Design review: an antibody Fv against an Adlercreutzia CdiA domain protein

The target was a tRNA nuclease CdiA C-terminal domain-containing protein from Adlercreutzia.

Target sequence, possibly a single domain: MKSKGVIIIEPGVDVWPHEERTAEALAASGMTVRFLRRQEGDHIRTPDVVVDGERWEMKSPQSSDMDKVRKTLRSALGQSRNIIFDSRRIKGVPDFKIERELRKQAEAIRQIRRLVFVNKKREVIDIK

Starting Fv, numbered sequentially along each chain: VH: QVQLVQSGAEVKKPGSSVKVSCRASGGTFSVYVISWVRQAPGQGLEWMGGILPELGLPHYAQKFQGRVTITADASTSTAYMELSSLRSEDTAVYYCARSRDESDIIYFLRGLYFDYWGQGTLVTVSS VL: AIRMTQSPSSVSASVGDRVTITCRASQSIGKYVAWYQQKPGKAPKLLIYSASNLHSGVPSRFSGSGSGTDFTLTISSLQPEDFATYYCQQTWSSPPTFGPGTKVDIK

Structure prediction before any mutation:
């Protein structure tokens, strides 16, 4: 029997709707996703995210410009070497193009330790 | 079908502890939050805490932090609630309840609503 | 913790009446509300979850509505078996908290 995925939102943590949708896809694949109160800095843009015991950075960009994928990944590296990229807010670009670009950038950017792609069909794909 | 069966009524003295059991049957135990909710005579409902048995992860309402211990034994599909340092105002019916239905995702600490309830255990604290 | 209030505290109504019970949260909680029915000496029974979704086996005369801070449970045609106390509960965050209850008496 497959273990159900779990979403844990610690008290007082604000989670954006798009972050919650990303977490739902990850949990549906059997992962445990924790949203933690940010401990450092005063920036409240995103909570700290832990997936299966490791810190991850979630990105859900809206731009349909594939040239911006590299920028998004490099911005995520400022927070974690483990990156979740969700395409569900990218309109007008099919997932196969986005996946291809993610695989290209994952090879080019050695600092990325892990890259997980959540596509428009809510599938969770290990890129790196 | 899911059933929650609780241990029988208890009479306790102030300062003692009580441990109430809740055995689940007819469904998967370890992947659902099991909560404890009490109701003093003539009063409303008060959540005390809950546990996600698969993770062994309890959470307690602030009011009961330090006095309540919630545990689960997945091998027997049984949850336990122990309340210590009992006072007369702890006289209540104690319910166990299962939260969330058969979805593929468990929300812990959000979306806790209780679809199945035990029959309740009356705990009377008197000298 | 999020405080829940209910109105009215009690109501007397006749069989066939439409009964409306309201619940208010101390902050916005989206649609994260459940409603329960409790008869004397019995455990609560879930009626409504997510503000408007009818739980399996609950008669269709029960309905729920609302979002944000204000929520309503409606019994469209009161039956003798609906004599009970009704509780709302926020499901938004821990600790889940209940309203004080609304007692429905049949005239």
């Amino acid at each position: 029997m497959k273990s159900k995925g779990v979403i844990i939102i610690e008290p007082g943590v604000d989670v954006w709707p798009h972050e919650e949708r990303t977490a739902e896809a990850l949990a549906a694949s059997g992962m445990t996703v924790r949203f933690l109160r940010r401990q450092e800095g005063d920036h409240i843009r995103t909570p700290d995210v832990v997936v299966d015991g490791e810190r991850w950075e979630m990105k859900s960009p809206q731009s349909s410009d594939m040239d911006k994928v590299r920028k998004t990944l490099r911005s995520a590296l400022g927070q974690s070497r483990n990156i979740i990229f969700d395409s569900r807010r990218i309109k007008g670009v099919p997932d196969f193009k986005i996946e291809r670009e993610l695989r290209k950038q994952a090879e080019a950017i050695r600092q990325i330790r892990r890259l997980v792609f959540v596509n428009k069909k809510r599938e969770v794909i290990d890129i790196k | 079908q899911v059933q929650l069966v609780q241990s029988g009524a208890e009479v306790k003295k102030p300062g003692s502890s009580v441990k109430v059991s809740c055995r689940a049957s007819g469904g998967t135990f370890s992947v659902y939050v099991i909560s404890w909710v009490r109701q003093a005579p003539g009063q409303g409902l008060e959540w005390m805490g809950g546990i996600l048995p698969e993770l062994g992860l309890p959470h307690y309402a602030q009011k009961f932090q330090g006095r309540v211990t919630i545990t689960a034994d997945a091998s027997t599909s049984t949850a336990y609630m122990e309340l210590s340092s009992l006072r007369s105002e702890d006289t209540a019916v104690y319910y166990c309840a299962r939260s969330r239905d058969e979805s593929d995702i468990i929300y812990f600490l959000r979306g806790l609503y209780f679809d199945y309830w035990g029959q309740g255990t009356l705990v009377t604290v008197s000298s | 913790a999020i405080r829940m209030t209910q109105s009215p505290s009690s109501v007397s109504a006749s069989v066939g009446d439409r009964v409306t019970i309201t619940c208010r949260a101390s902050q916005s909680i989206g649609k994260y509300v459940a409603w329960y029915q409790q008869k004397p000496g019995k455990a609560p029974k879930l009626l409504i979850y997510s503000a408007s979704n009818l739980h399996s086996g609950v008669p269709s005369r029960f309905s729920g509505s609302g979002s944000g801070t204000d929520f309503t449970l409606t019994i469209s045609s009161l039956q003798p078996e609906d004599f009970a106390t009704y509780y709302c509960q926020q499901t938004w965050s821990s600790p889940p908290t209940f309203g004080p209850g609304t007692k429905v008496d049949i005239k």

All structures and effects on binding described here were computed predictions, not measurements.

Step 1 was heavy-chain R110→Y in CDR-H3. The starting design, the first template, could not be placed reliably on the target, so the arginine's contacts were unknown. Predicted binding held about level, and the template was kept. Trading a positive charge for an aromatic ring left the placement unresolved.

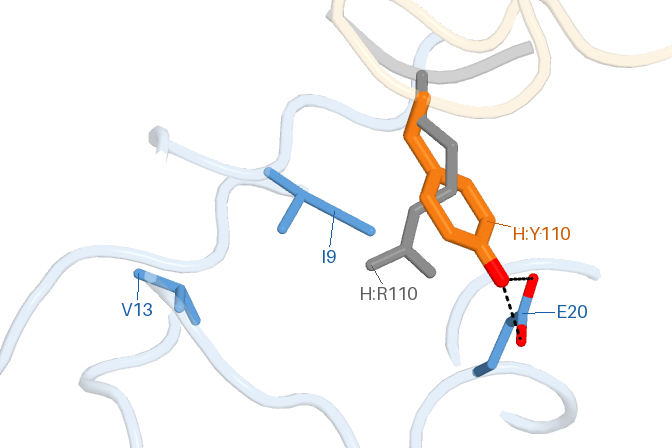
Heavy-chain R110→Y, with the old side chain gray, the new one orange, and target I9, V13 and E20 blue. Dashes in these pictures mark polar contacts in a single prediction; the discussion ignores those that don't recur across predictions.

Step 2, heavy-chain Y107→S, replaced a CDR-H3 tyrosine whose partners were likewise uncertain. Carrying it, the Fv was predicted to bind more weakly than the template. Losing the ring may have cost packing surface, though no dependable structure showed this.

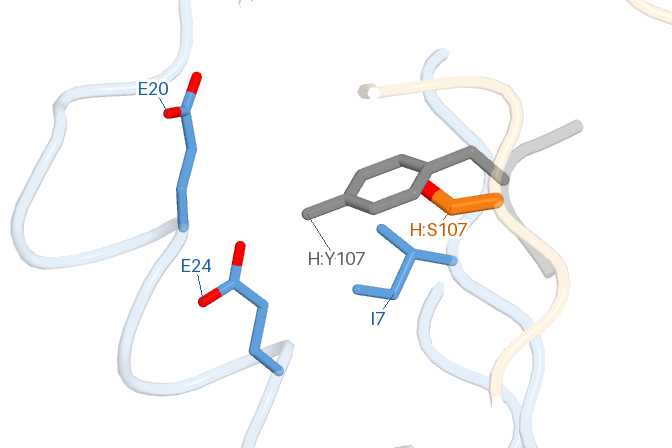
Heavy-chain Y107→S beside target I7, E20 and E24.

Step 3 made heavy-chain I106→R at the neighboring position, also without known contacts. The mutation hindered modelled binding. The pose stayed uncertain, but a long, charged side chain may have been a poor substitute for a hydrophobic one.

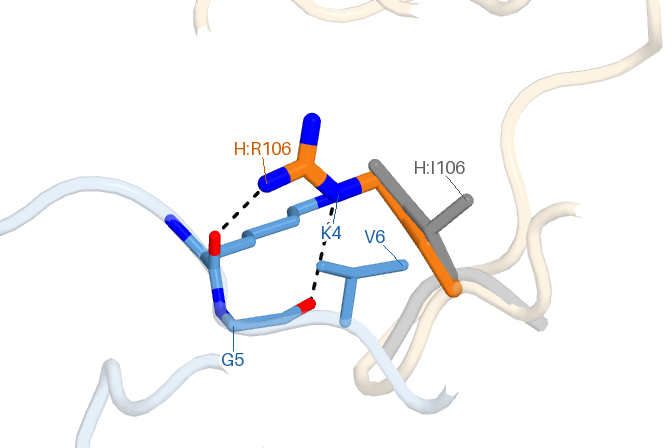
Heavy-chain I106→R with target K4, G5 and V6.

Step 4, heavy-chain L55→T, changed a CDR-H2 leucine with no established partner. Predicted binding worsened. Threonine is shorter and more polar, but there were no trustworthy contacts to explain the loss.

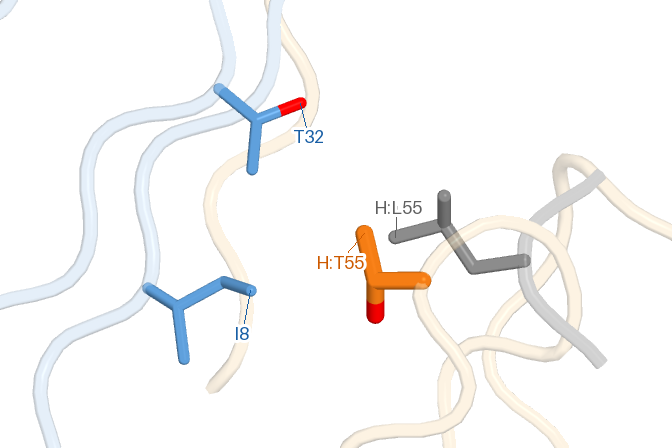
Heavy-chain L55→T near target I8 and T32.

Step 5 combined heavy-chain L55→M + D101→E + E102→Q + D104→T, across CDR-H2 and CDR-H3 positions with undetermined contacts. This variant was expected to be a weaker binder than the template. It shed two negative charges and still lacked a clear pose, and no single mutation could be blamed.

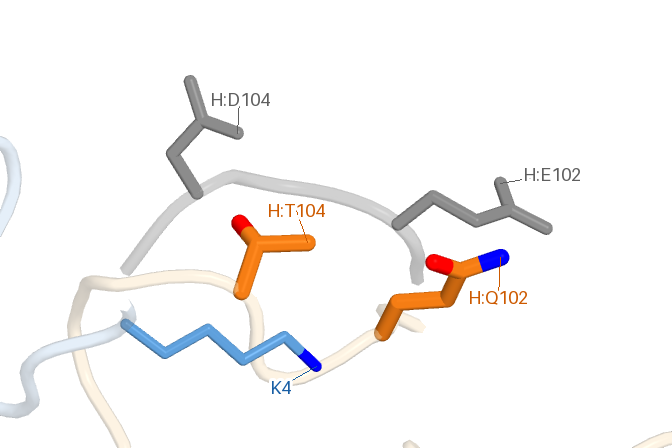
Heavy-chain E102→Q + D104→T with target K4.

Step 6 was heavy-chain I105→E, at a CDR-H3 isoleucine whose surroundings were unresolved. It hurt predicted binding. The placement remained doubtful, so a dislike of charge here was only a guess.

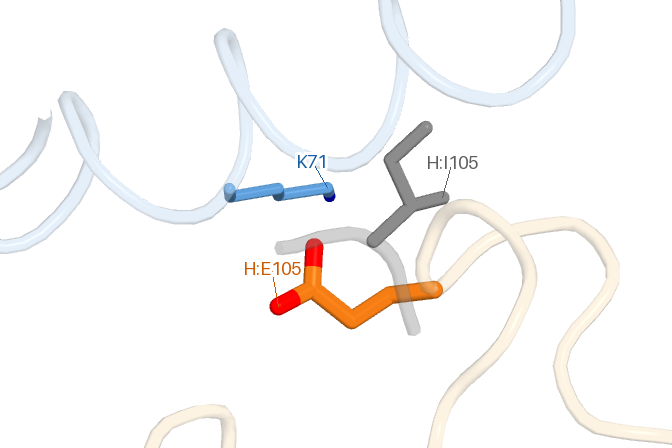
Heavy-chain I105→E near target K71, with the old binder laid onto the new pose.

Step 7, heavy-chain F108→L, replaced another CDR-H3 residue without assigned contacts. Computed binding declined, again with no settled pose. Since leucine is also hydrophobic, the ring's size or flat shape may have mattered.

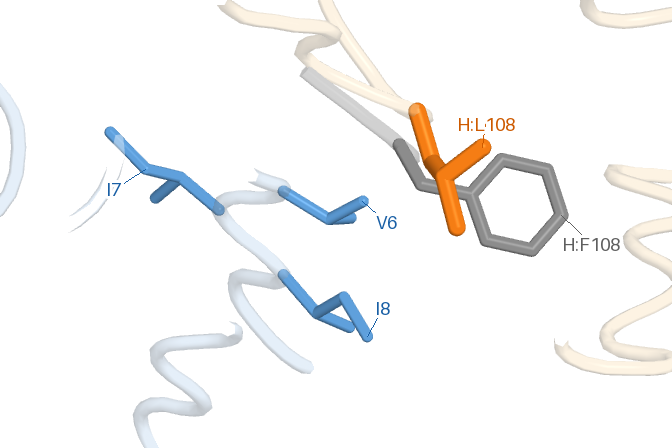
Heavy-chain F108→L alongside target V6, I7 and I8.

Step 8, heavy-chain I105→V, trimmed one carbon from the isoleucine, whose partners were still unknown. With valine, the Fv was predicted to bind more strongly, and it became the template. A reliable pose emerged, with V105 resting against target helix residues A27 and A28. Given the glutamate result, a compact nonpolar side chain probably suited this alanine surface.

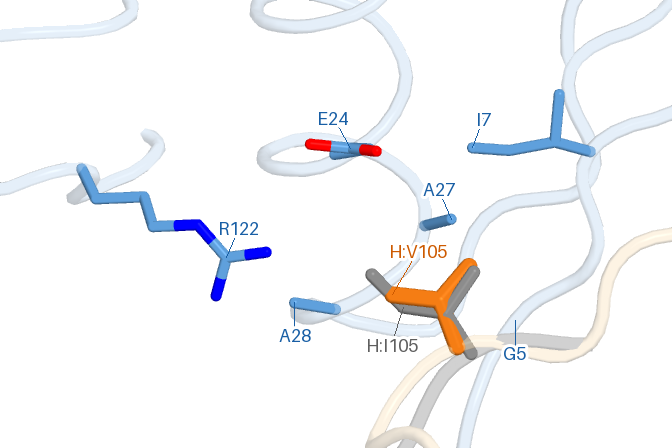
Heavy-chain I105→V among target residues including E24, A27 and A28.

Step 9 reversed a CDR-H2 charge with heavy-chain E54→R, where the glutamate had made no lasting target contact. The mutation helped predicted binding and was carried forward. The arginine hydrogen-bonded to the backbone of target K4. Its reach and hydrogen-bond donors likely supplied what glutamate could not.

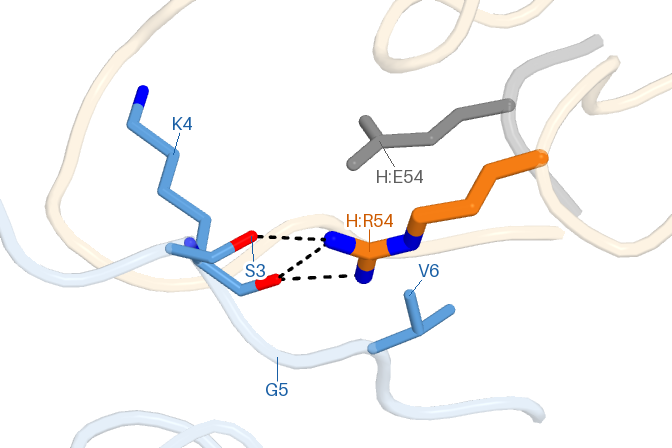
Heavy-chain E54→R with target S3, K4, G5 and V6.

Step 10 was heavy-chain I106→K. The isoleucine had packed against target K4 and V6, while its backbone hydrogen-bonded to those of target G5 and I7. Modelled binding worsened sharply, and the Fv could no longer be placed reliably. As with arginine earlier, a positive charge probably fitted poorly between a target lysine and valine, and may have unsettled the backbone pairing.

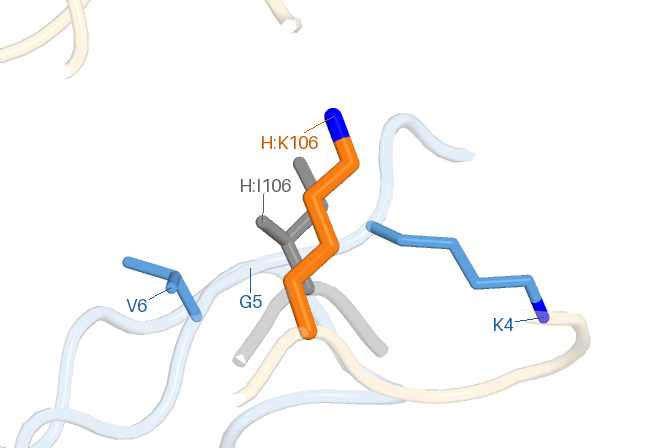
Heavy-chain I106→K beside target K4, G5 and V6.

Step 11 joined heavy-chain Y32→F + L112→E (CDR-H1 and CDR-H3) with light-chain G30→R + S94→T (CDR-L1 and CDR-L3). Light-chain S94 had grazed target P11, and the others had no consistent contact. The combination was predicted to be a stronger binder and became the template. Light-chain R30 formed a salt bridge with target E20 and T94 packed against target P11, while the two heavy-chain replacements stayed unengaged. Elsewhere, heavy-chain F108 gained a backbone-to-backbone hydrogen bond with target I9, and light-chain S93 bonded to the backbone of target G12. The new light-chain contacts offered a plausible explanation, but no mutation was tested alone.

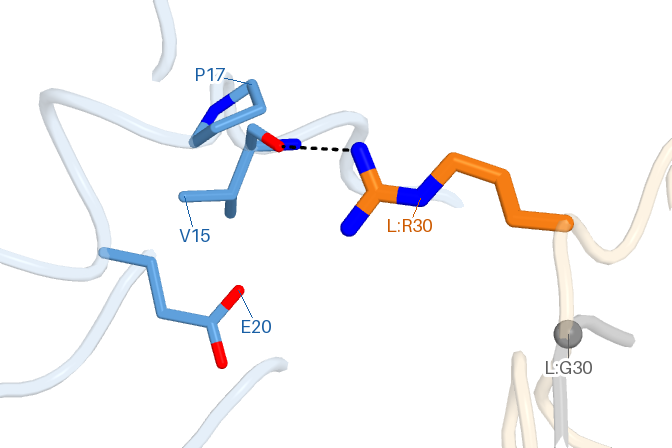
Light-chain G30→R with target V15, P17 and E20.

Step 12, heavy-chain L109→F, enlarged a CDR-H3 residue that lay against target I8. It greatly hindered predicted binding. Phenylalanine still met I8, but heavy-chain V105 lost its packing with target E24, and hydrogen bonds from heavy-chain R110 and light-chain S93 to the target backbone at V13 and G12, respectively, disappeared. The bulkier ring probably displaced the surrounding loops.

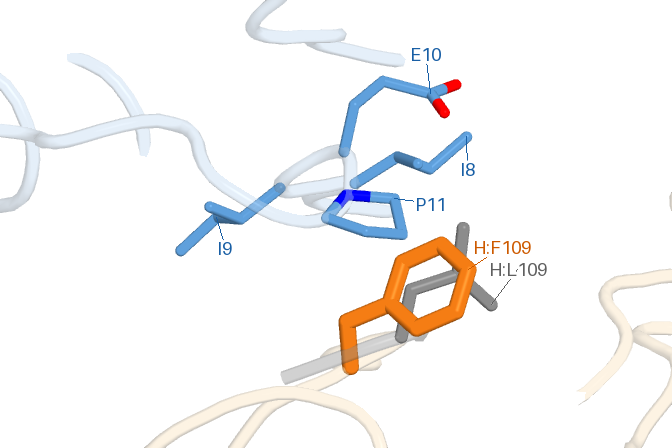
Heavy-chain L109→F near target I8, I9, E10 and P11.

Step 13, heavy-chain L109→G, removed that same leucine side chain from target I8. Predicted binding improved, and this variant became the template. Glycine only brushed target I9, but heavy-chain L57 now packed against target I8, heavy-chain H59 met target E10, and heavy-chain R110 formed a salt bridge with target E20. In exchange, heavy-chain L55, V105 and R110 lost their respective contacts with target V6, E24 and V13. Glycine's small size or backbone freedom may have let its neighbors settle more favorably.

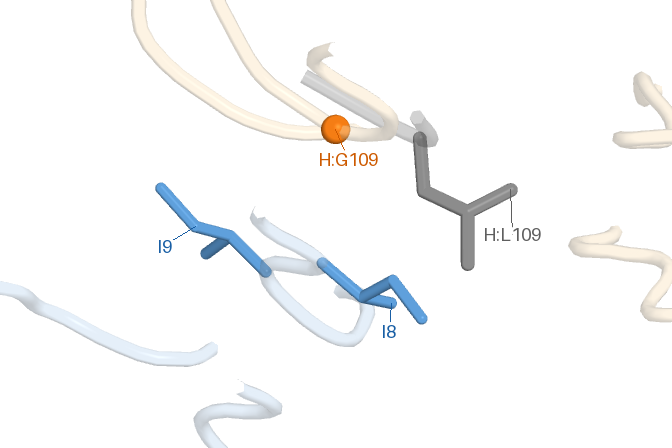
Heavy-chain L109→G near target I8 and I9.

Step 14 made heavy-chain G109→N, where glycine had lightly touched target I9. Carrying asparagine, the Fv was expected to bind far more weakly than the template. N109 hydrogen-bonded to the backbone of target I9, and heavy-chain V105 regained target E24. However, heavy-chain H59 came away from target E10 and P11, and light-chain T94 from P11. The added bond apparently could not repay the packing lost on that target loop.

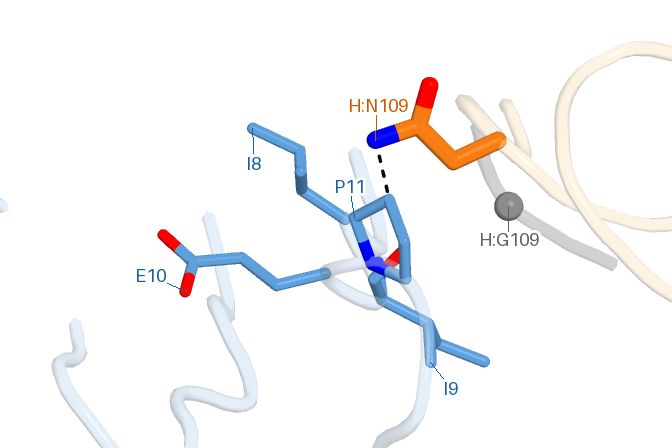
Heavy-chain G109→N with target I8, I9, E10 and P11.

Step 15 combined heavy-chain L55→F + Y107→G + G109→S with light-chain S94→V. Y107 had packed against target I7 and E24 and hydrogen-bonded to target E20 and E24. Heavy-chain L55 had skimmed target I8 and T32, G109 had skimmed target I9, and light-chain position 94, now threonine and so mutated as T94→V, had rested on target P11. The set severely hindered computed binding and left no dependable pose. Losing the tyrosine was a likely contributor, in line with step 2, though the four effects could not be separated.

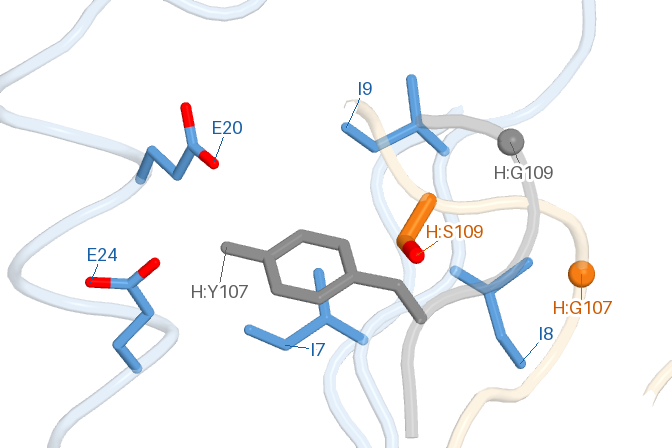
Heavy-chain Y107→G + G109→S with target I7, I8, I9, E20 and E24, the variant laid onto the template's pose.

Step 16, heavy-chain E102→D, shortened a CDR-H3 glutamate that had no persistent target contact. Predicted binding was about unchanged, and the template stayed. Aspartate found no partner either, so keeping the charge at an unengaged position probably altered little.

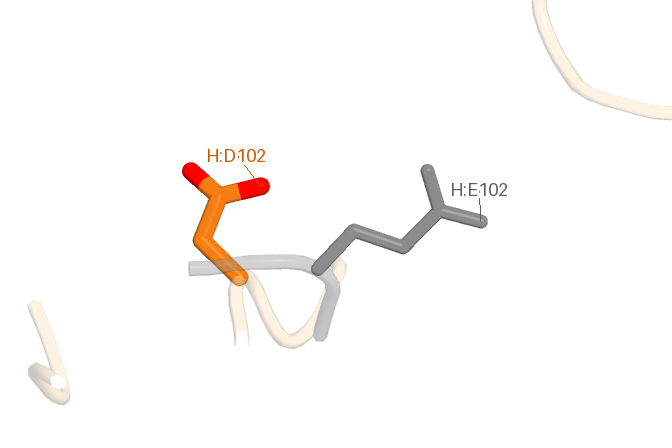
Heavy-chain E102→D, with no target residue close enough to draw.

The best design was the template from step 13, with a confidently modelled interface and far better predicted binding than the start. It carried heavy-chain Y32→F + E54→R + I105→V + L109→G + L112→E and light-chain G30→R + S94→T.

Final sequence: VH: QVQLVQSGAEVKKPGSSVKVSCRASGGTFSVFVISWVRQAPGQGLEWMGGILPRLGLPHYAQKFQGRVTITADASTSTAYMELSSLRSEDTAVYYCARSRDESDVIYFGRGEYFDYWGQGTLVTVSS VL: AIRMTQSPSSVSASVGDRVTITCRASQSIRKYVAWYQQKPGKAPKLLIYSASNLHSGVPSRFSGSGSGTDFTLTISSLQPEDFATYYCQQTWSTPPTFGPGTKVDIK

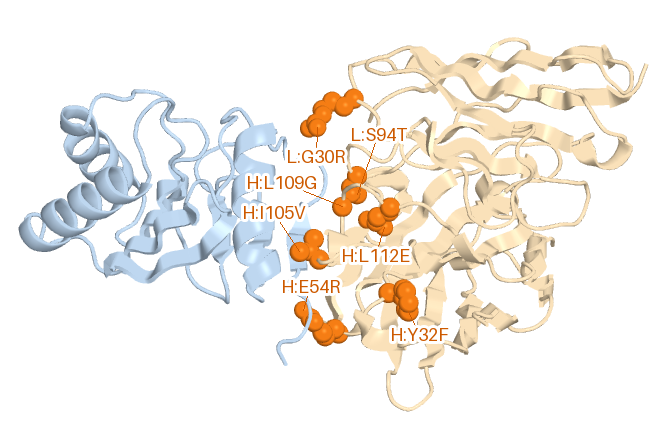
The whole final complex, with the target pale blue, the binder pale orange, and side chains that differ from the start as orange spheres.

Overall, the predictions favored a CDR-H3 running along the target's N-terminal strand, with heavy-chain I106 and F108 pairing backbone to backbone with target G5, I7 and I9. In the heavy chain, they preferred a small hydrophobe at 105 against target A27, a branched hydrophobe at 106 against target K4 and V6, tyrosine at 107 to cover target I7 and bond to E20 and E24, and an aromatic ring at 108 over target I8. Glycine did best of the residues tried at 109.

Around that core, heavy-chain R54, D101 and S103 held target K4 through hydrogen bonds and the aspartate's salt bridge, and heavy-chain R110 paired with target E20, where the earlier bridge from light-chain R30 was no longer evident. Heavy-chain L57 and H59 and light-chain T94 supplied packing across target I8, E10 and P11. The predictions argued against the charged replacements tried at heavy-chain 105 and 106, removing the rings at 107 or 108, threonine at 55, and phenylalanine or asparagine at 109, where a local contact came at the expense of the surrounding interface.